Designing a nanobody against Prp, edit by edit

Target, ribosomal processing cysteine protease Prp from Clostridiaceae bacterium: MIEVRVSKWGGVCSLVVEGHAGAAPKGRDIVCAAASALVYALDGTLRAFGAVVEGGLSPGRAVIRCGDNDRVRTAFLVAAVGFAQLQASYPQFVRASFEGLSC

Starting binder, a nanobody (VHH) numbered sequentially along the chain: EVQLVESGGGLVQTGGSLRLSCTASGSISRFWFMGWYRQVPGTQYELVAGIFRSGGTYYEDSVKGRFTISRDNAKNTLYLQMNSLKPEDTGMYYCAGRDDRPNSESWGQGTQVTVSS

Structure prediction before any mutation:
């Protein structure tokens, strides 16, 4: 199970992704690959903005936090929509929750 | 659970300085983010300045270069140094913190800052 929390609170956007899908053997797990792509796209986009990105990426846990503004909020919303769609397609492997963002 | 109490507000002339303090009843190292928020009557709360557990800082554009956020984990205190104050900086200032628990947050009661022309 991949657990995802995406939030906008108090002028800060936050994404936390934890766990593993277990949808297929390591290297062929398309659910884990999709989740990783969303995490990397968010991280890369925020860095391309020149934003200060807090948190870290490690096996089984990703934390990305950034001060909110129009660009940052949009990037986090894209990620939130992506995880909502992933949950809709693979509800057995992905659980996503959202605070302060509409999906 | 952790209580936050602000102090250091008051009346000051344009161009003056104030230092706000926010003292916690427990360890502030539990917060991955702490911030100072400003409310002008009839408006929503705005993040003025924030600090992450790592020490990374955030400032609203209107205060960059004038305000400095800092914290002292040993004293469980968050600070906001406010320089070159303007009448637009007038408002109620709140200290707040967010820890790793879902939907968990702590807020102070606020301290008034009034900048006269």
């Amino acid at each position: 199970m991949i657990e995802v929390r995406v939030s906008k609170w108090g002028g800060v956007c936050s994404l936390v992704v934890e766990g593993h899908a277990g949808a297929a053997p390591k290297g062929r797990d398309i659910v884990c690959a999709a989740a990783s792509a969303l995490v990397y796209a968010l991280d890369g986009t925020l860095r391309a903005f020149g934003a200060v990105v807090e948190g870290g990426l490690s096996p089984g846990r990703a934390v990305i936090r950034c001060g909110d503004n129009d660009r940052v909020r949009t990037a986090f919303l894209v990620a939130a929509v992506g995880f909502a769609q992933l949950q809709a397609s693979y509800p057995q492997f992905v659980r996503a929750s959202f605070e302060g963002l509409s999906c | 659970e952790v209580q936050l109490v602000e102090s250091g507000g008051g009346l000051v002339q344009t161009g003056g300085s104030l230092r706000l303090s926010c003292t916690a009843s427990g360890s502030i190292s539990r917060f991955w983010f702490m911030g100072w928020y400003r409310q002008v009557p009839g408006t929503q709360y705005e993040l003025v300045a924030g600090i992450f557990r790592s020490g990374g800082t955030y400032y609203e554009d209107s205060v960059k270069g004038r305000f400095t956020i800092s914290r002292d984990n040993a004293k469980n205190t968050l600070y906001l140094q406010m320089n070159s104050l303007k009448p637009e900086d007038t408002g109620m200032y709140y200290c707040a913190g967010r820890d790793d628990r879902p939907n968990s947050e702590s807020w102070g009661q606020g301290t008034q800052v009034t900048v006269s022309s």

Every structure and every effect on binding described here is a computational prediction, not a laboratory measurement.

Trial 1. The starting design is the first incumbent, meaning the best design so far. The edit is E105D, in the binder's CDR3. It ranks higher and is expected to enhance affinity, so D105 is carried forward. Both E105 and D105 hydrogen-bond to target W9 and lie against it. What is new comes from neighbors: the backbone of binder D100 now hydrogen-bonds to target R5, and binder W107 rests on W9. Aspartate keeps the acid's charge on a shorter side chain, which may let the loop settle more favorably.

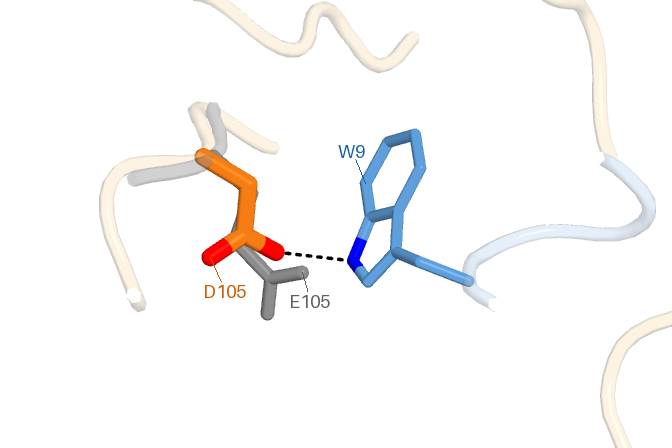
Close-up of E105D beside target W9, with the old side chain gray, the new one orange and the target's residues blue. Each close-up shows one of several predicted models, with close polar atoms joined by dashes; a bond that most other predictions lack is treated as absent in the text.

Trial 2. Two edits are made together: W32Q in CDR1 and F52R in CDR2. The pair ranks far lower than the incumbent and is expected to reduce affinity strongly, so neither is kept. In the incumbent, W32 covers target V12, S14 and R65, while F52 lies on V12 and E54. With the edits, the model finds no dependable placement for the binder. A likely reason is that two broad aromatic surfaces give way to polar side chains beside nonpolar V12, though the trial cannot divide the blame.

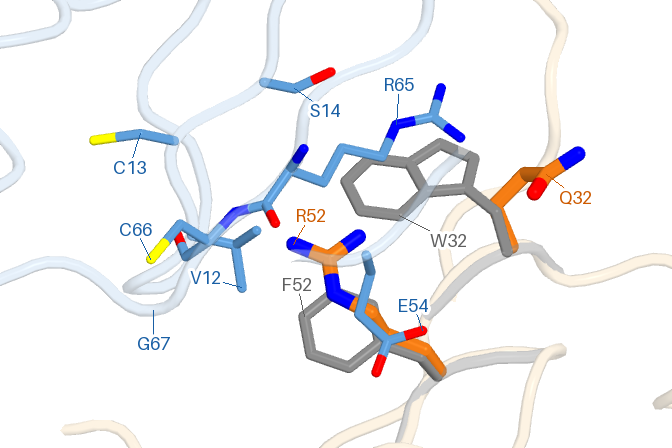
Close-up of W32Q + F52R, the variant laid onto the earlier design's pose, near target V12, S14, E54 and R65.

Trial 3. The single edit is R98Y, in CDR3. A large drop in affinity is expected, and the incumbent stands. R98 rests on target W9 and forms a salt bridge with target E99. Once tyrosine replaces it, the predicted complex can no longer be placed reliably. Tyrosine could still offer an aromatic face to W9, but it has no positive charge to pair with E99, and that loss probably matters. Because this edit is alone, the result belongs to position 98.

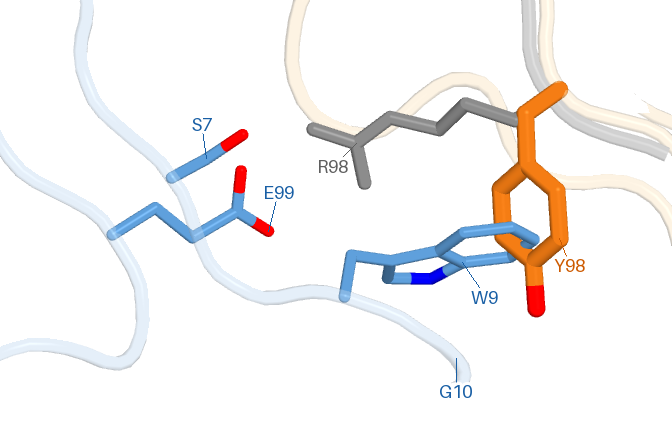
Close-up of R98Y, the variant laid onto the earlier design's pose, near target W9 and E99.

Trial 4. Four edits arrive at once: F52K + S54R in CDR2 and R98F + D105W in CDR3. Together they rank far lower, and none is carried forward. Before the change, F52 touches target V12 and E54, S54 hydrogen-bonds to E54, R98 pairs with E99, and D105 hydrogen-bonds to W9. Afterward, no trustworthy arrangement emerges. K52 and R54 bring positive charge toward acidic E54, but that is evidently not enough here. R98F again removes the charge facing E99, a plausible contributor that this mixture cannot isolate.

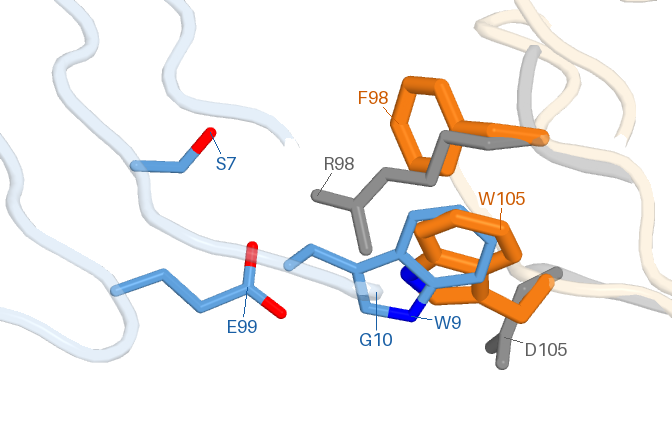
Close-up of R98F + D105W, the variant laid onto the earlier design's pose, near target W9 and E99.

Trial 5. The edits are W32F in CDR1, S54A + G56D in CDR2, and G97W in CDR3. Affinity is expected to fall sharply, and the incumbent is unchanged. W32 spans target V12, S14 and R65; S54 hydrogen-bonds to target E54; G56 only grazes E54, and G97 only grazes W9. None of these contacts can be followed into the variant, whose pose is unreliable. One possible cause is charge: D56 would place an acid near acidic E54. The other three edits may matter as much.

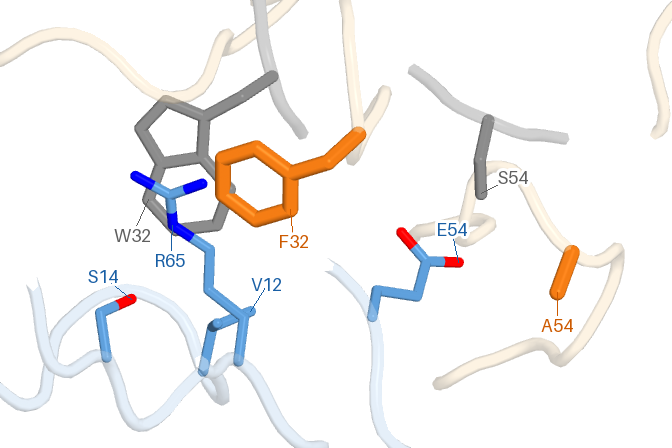
Close-up of W32F + S54A near target V12, S14, E54 and R65.

Trial 6. Two CDR3 edits are paired, R98K + D100E. This design ranks higher, is expected to enhance affinity, and becomes the incumbent with both edits. K98 keeps what R98 had: contact with target W9 and a salt bridge with E99. At position 100, the aspartate's salt bridge with target R65 and backbone hydrogen bond to R5 become glutamate salt bridges with both arginines. The longer acid may reach the two more easily. Binder F33 and A96 also come to rest on W9, while binder R53 sits near R65, a like charge. Neither edit is tested alone, so they share the credit.

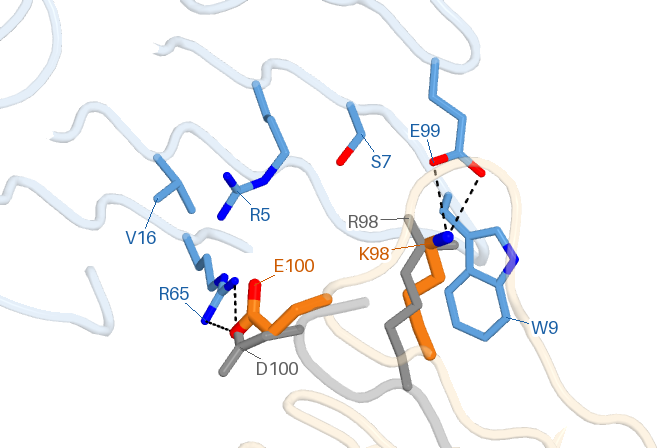
Close-up of R98K + D100E near target R5, W9, R65 and E99.

Trial 7. The edits are F33V in CDR1 and A96I in CDR3. The result ranks far lower, and both are dropped. In the incumbent, F33 lies against target W9 and V12, and the small A96 touches W9. The variant has no well-defined pose to compare. Valine stays nonpolar but gives up the phenylalanine ring, which may leave W9 and V12 less well covered. Isoleucine enlarges position 96 at the same time, so the cause remains shared.

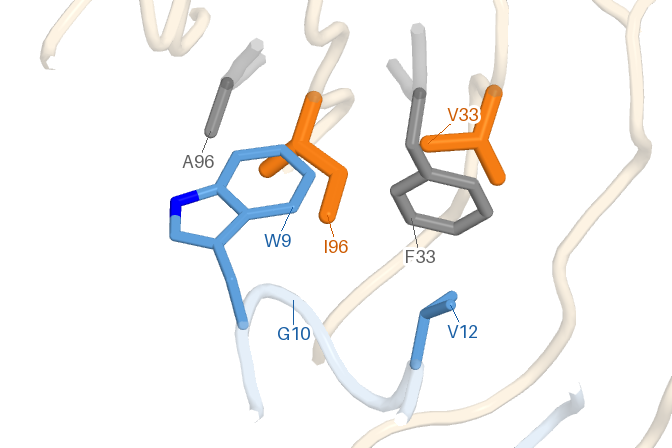
Close-up of F33V + A96I near target W9 and V12.

Trial 8. A single edit, R101D, reverses a charge in CDR3. It is expected to reduce affinity by a large margin, so R101 stays. Neither the arginine nor the aspartate holds a lasting contact with the target. Elsewhere, F33 and A96 lose their hold on target W9, and R53 is no longer near target R65. The lost W9 contacts fit a weaker prediction, but the contacts do not show why a residue away from the target should cause so large a change.

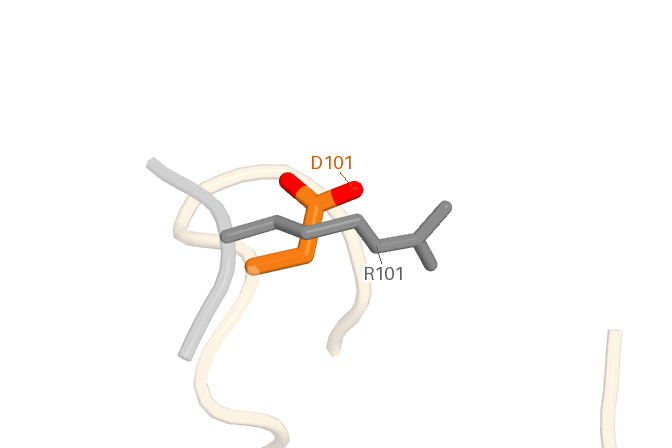
Close-up of R101D, where no target residue is close enough to be drawn.

Trial 9. Two aromatic residues are replaced together: W32L in CDR1 and F52M in CDR2. The double edit ranks far lower and is not kept. W32 covers target V12, S14 and R65, and F52 in this incumbent touches V12, E54 and R65. The variant yields no clear binding arrangement. Leucine and methionine are nonpolar, so greasiness alone does not seem to suffice; the missing aromatic rings are a reasonable suspect, without saying which one counts more.

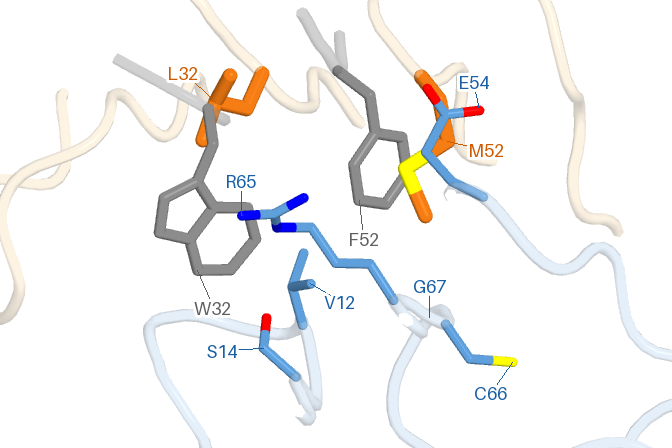
Close-up of W32L + F52M near target V12, S14, E54 and R65.

Trial 10. F52L in CDR2 is joined by D105S in CDR3. A strong loss of affinity is expected, and the incumbent remains. F52 spans target V12, E54 and R65, while D105 hydrogen-bonds to W9 and rests on it. The model cannot settle the edited binder on the target. Leucine again lacks the ring at 52, and serine lacks the negative charge at 105. Either loss could contribute, and the trial does not separate them.

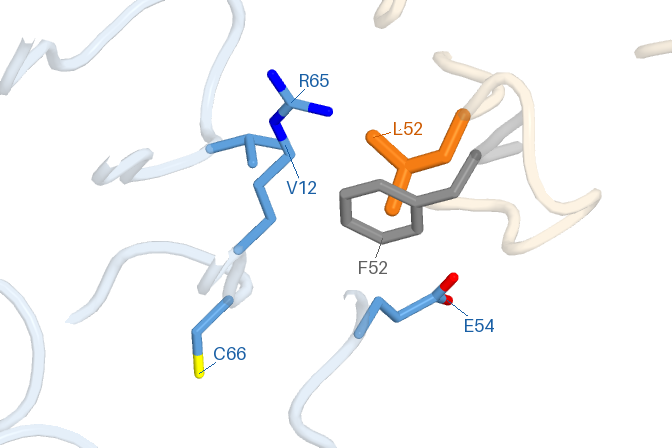
Close-up of F52L near target V12, E54, R65 and C66.

Trial 11. The edits are W32M in CDR1, F52N in CDR2, and E100R + P102L in CDR3. The combination ranks far lower, so the incumbent carries on. W32 and F52 both touch target V12 and R65, E100 forms salt bridges with target R5 and R65, and P102 makes only slight contact with E99. No firm pose survives the edits. E100R is the easiest to question: it sets a positive charge where two target arginines favor a negative one. Still, the loss of both aromatic residues may weigh just as much.

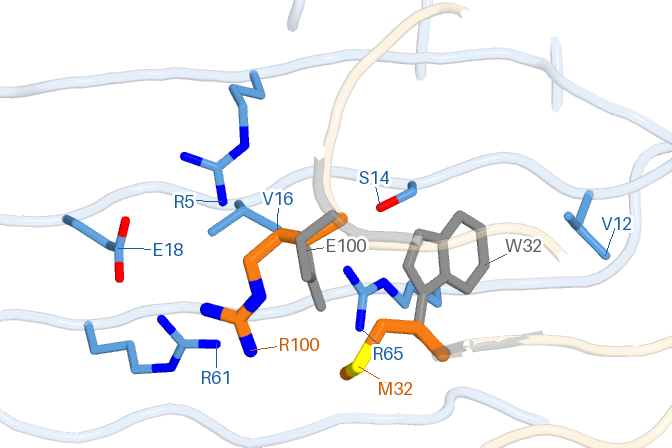
Close-up of W32M + E100R, the variant laid onto the earlier design's pose, near target R5, V12, S14 and R65.

Trial 12. Four edits enter together: F52W + Y58L in CDR2 and R101D + S104Y in CDR3. This design ranks higher and is expected to enhance affinity; it becomes the incumbent with all four. W52 keeps the phenylalanine's contacts with target V12, E54 and R65 and adds C66, plausibly because its aromatic surface is larger. L58 lightly touches V12 and G67, where Y58 had no steady contact. Positions 101 and 104 still have none. P102 now rests on target E99, but F33 leaves W9, the backbone of N103 loses its hydrogen bond to E99, and D105 sits near E99, acid beside acid. R101D, so costly alone, is tolerated in this company, for reasons the contacts do not reveal.

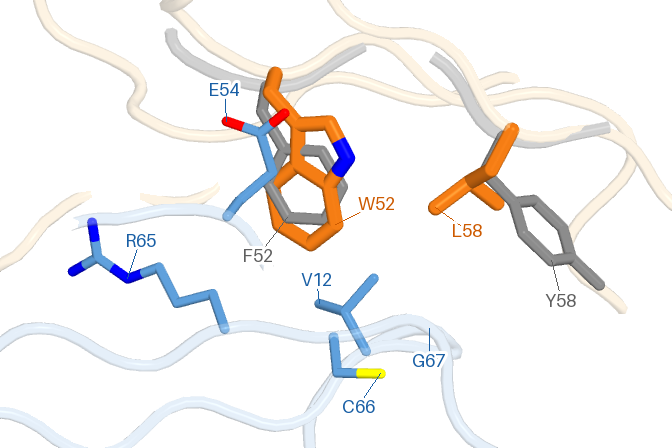
Close-up of F52W + Y58L near target V12, E54, R65, C66 and G67.

Trial 13. The edits are F33P in CDR1, W52D + L58M in CDR2, and E100T in CDR3. They rank far lower as a group, and all are discarded. In the incumbent, F33 lies on target V12, W52 spans V12, E54, R65 and C66, L58 brushes V12 and G67, and E100 forms a salt bridge with R65. The model offers no reliable pose for the variant. Threonine is uncharged and cannot replace that salt bridge, one likely weakness among several.

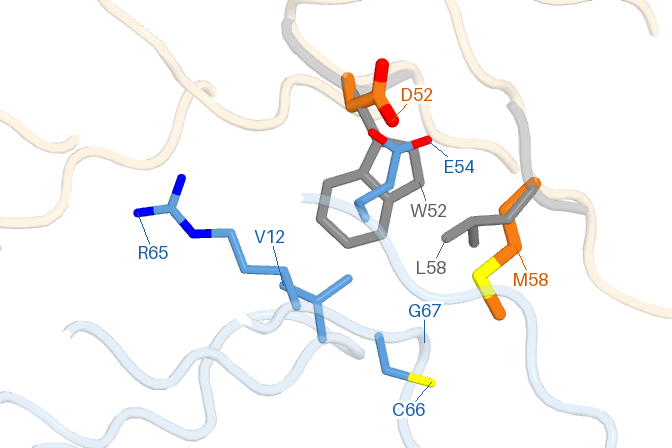
Close-up of W52D + L58M, the variant laid onto the earlier design's pose, near target V12, E54, R65, C66 and G67.

Trial 14. Here F33W in CDR1 and L58F in CDR2 join G97R + D105I in CDR3. Affinity is expected to drop heavily, and the incumbent holds. F33 rests on target V12, L58 brushes V12 and G67, G97 just reaches W9, and D105 lies near like-charged E99. D105I would remove that acid pair, yet no benefit shows in this mixture, and the binding pose becomes uncertain. The bulky arginine at 97 may crowd the space beside W9, as tryptophan might have done in trial 5.

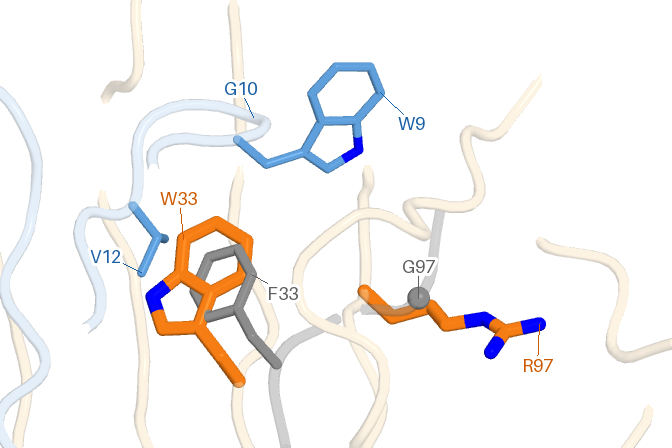
Close-up of F33W + G97R near target W9, G10 and V12.

Trial 15. The single edit W52E, in CDR2, ranks far lower and is rejected. This time a pose can be read, and it shifts. W52 had spanned target V12, E54, R65 and C66; E52 has only a faint contact with G67. Binder W32 moves onto E54 and C66 but leaves S14, Y37 reaches W9, L47 leaves G11, and S54 loses its hydrogen bond to E54. Replacing a broad aromatic side chain with a smaller, charged one probably removes an anchor, and the new contacts do not make up for it.

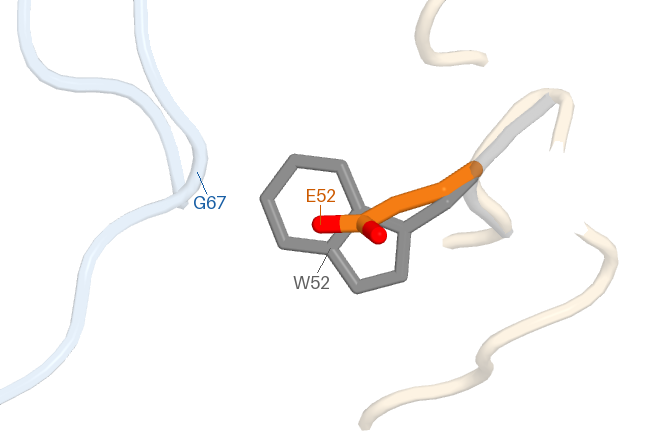
Close-up of W52E, the old binder laid onto the new pose, near target G67.

Trial 16. The edits are W32R in CDR1, G56A + L58N in CDR2, and A96I in CDR3. The set is expected to reduce affinity greatly, and nothing is carried forward. W32 covers target V12, S14 and R65, G56 comes near E54, L58 brushes V12 and G67, and A96 rests on W9. The variant has no dependable pose. W32R exchanges a large aromatic surface for a positive charge beside target R65, a plausible problem, though the other three edits cloud the verdict.

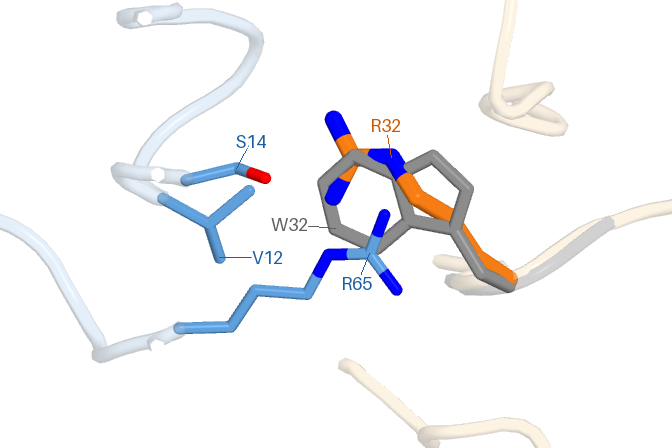
Close-up of W32R, the variant laid onto the earlier design's pose, near target V12, S14 and R65.

Trial 17. Both tryptophans shrink to phenylalanine: W32F in CDR1 and W52F in CDR2. The pair ranks far lower, so both tryptophans stay. F32 keeps target R65 but loses V12 and S14. F52 keeps V12 and E54 but loses R65 and C66. L58 settles on G67, a small compensation. Phenylalanine is aromatic but smaller, which fits the reduced coverage. Since F52 served in earlier incumbents beside W32, the paired loss may matter more than position 52 alone.

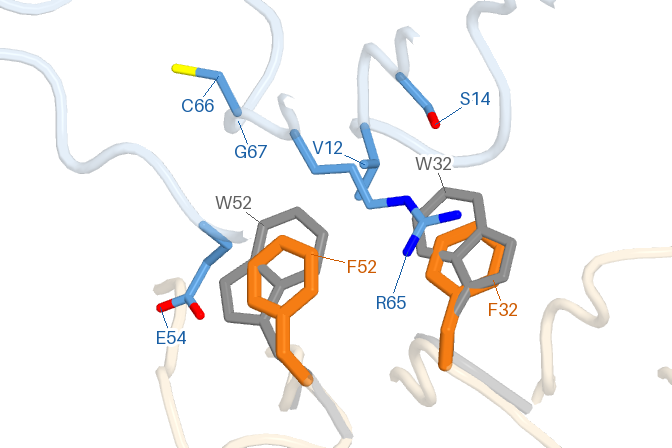
Close-up of W32F + W52F near target V12, S14, E54, R65 and C66.

Trial 18. The edit K98P stands alone in CDR3. It ranks far lower, and K98 is retained. Proline still touches target W9, but the salt bridge between K98 and target E99 is gone. D105 now rests on W9 and no longer sits near E99, yet this does not rescue the prediction. Proline carries no positive charge, and as with R98Y, losing the partner for E99 is the likeliest explanation.

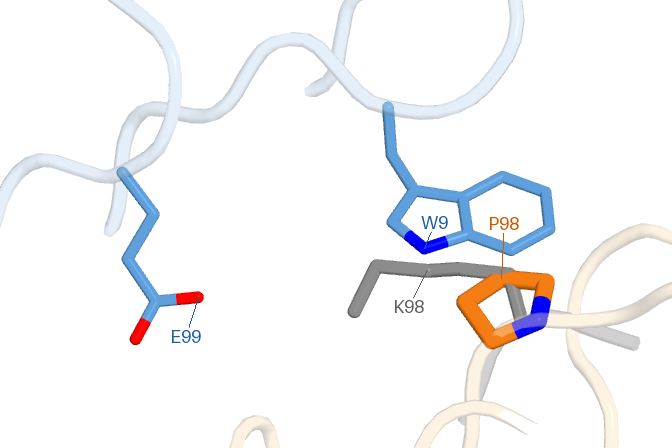
Close-up of K98P near target W9 and E99.

Trial 19. The last edit is G56N, in CDR2. It ranks about level with the incumbent, with no clear change in affinity expected, so G56 stays. Glycine barely meets target E54, whereas N56 hydrogen-bonds to it and lies against it. Binder R53 also comes near target R65, and this pairing of like charges may offset the gain. An added hydrogen bond does not guarantee a better prediction.

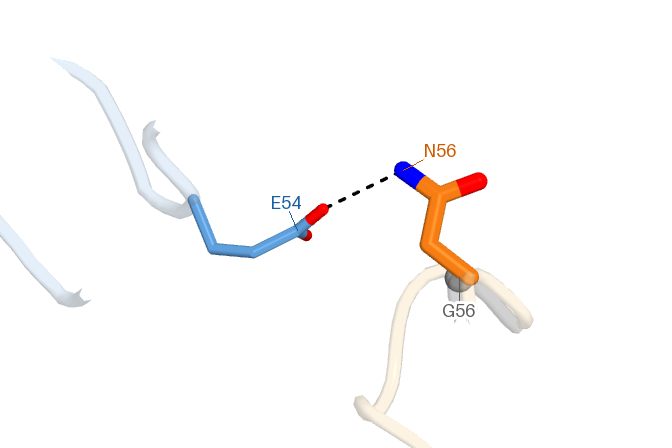
Close-up of G56N near target E54.

The best design overall is the incumbent set in trial 12. It ranks far higher than the starting design and differs from it by F52W + Y58L + R98K + D100E + R101D + S104Y + E105D.

Final binder: EVQLVESGGGLVQTGGSLRLSCTASGSISRFWFMGWYRQVPGTQYELVAGIWRSGGTLYEDSVKGRFTISRDNAKNTLYLQMNSLKPEDTGMYYCAGKDEDPNYDSWGQGTQVTVSS

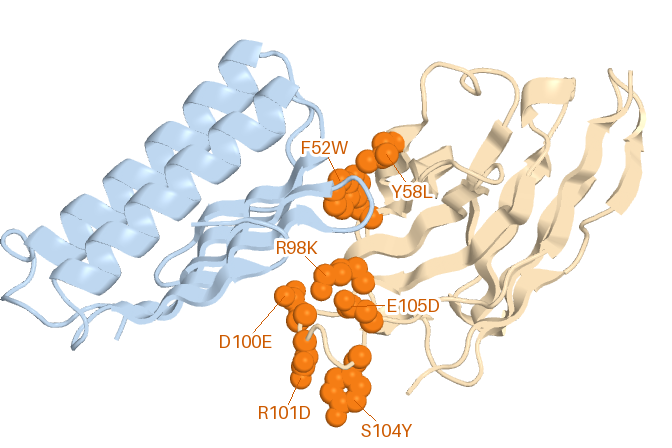
The whole final complex, with the target pale blue, the binder pale orange, and the side chains that differ from the start as orange spheres.

What this target wants from a binder

The predictions favor a broad aromatic surface from CDR1 and CDR2 over target V12, S14, E54, R65 and C66. Keep tryptophan at 32: every replacement ranks far lower, although each came with other edits. Position 52 favors a large aromatic, with tryptophan in the best design and phenylalanine workable before it. Glutamate fails there on its own, and the other non-aromatic choices fail in company. Phenylalanine at 33 is the safest choice, since valine, proline and tryptophan all appear in failing mixtures.

In CDR3, charge should complement the target. Position 98 needs a positive side chain, lysine or arginine, for target E99; tyrosine and proline each fail alone. Position 100 favors an acid facing target R65 and, in one incumbent, R5. At 105, aspartate improves on glutamate when tested alone, but its later closeness to E99 leaves its role in the final design less certain.

Small residues look prudent at 96 and 97 beside target W9, though larger ones were tried only in groups. Serine at 54 offers a hydrogen bond to target E54, and its replacements also failed only in groups. Position 56 accepts glycine or asparagine about equally. Binder Y37, L47 and W107 contribute contacts but were never varied, so their importance is untested.

Avoid stripping away the aromatic anchors, removing the positive charge at 98, or placing positive charge against target R5 and R65. Treat position 101 with care: aspartate there ranks far lower alone, yet belongs to the best design, so its effect depends on its surroundings.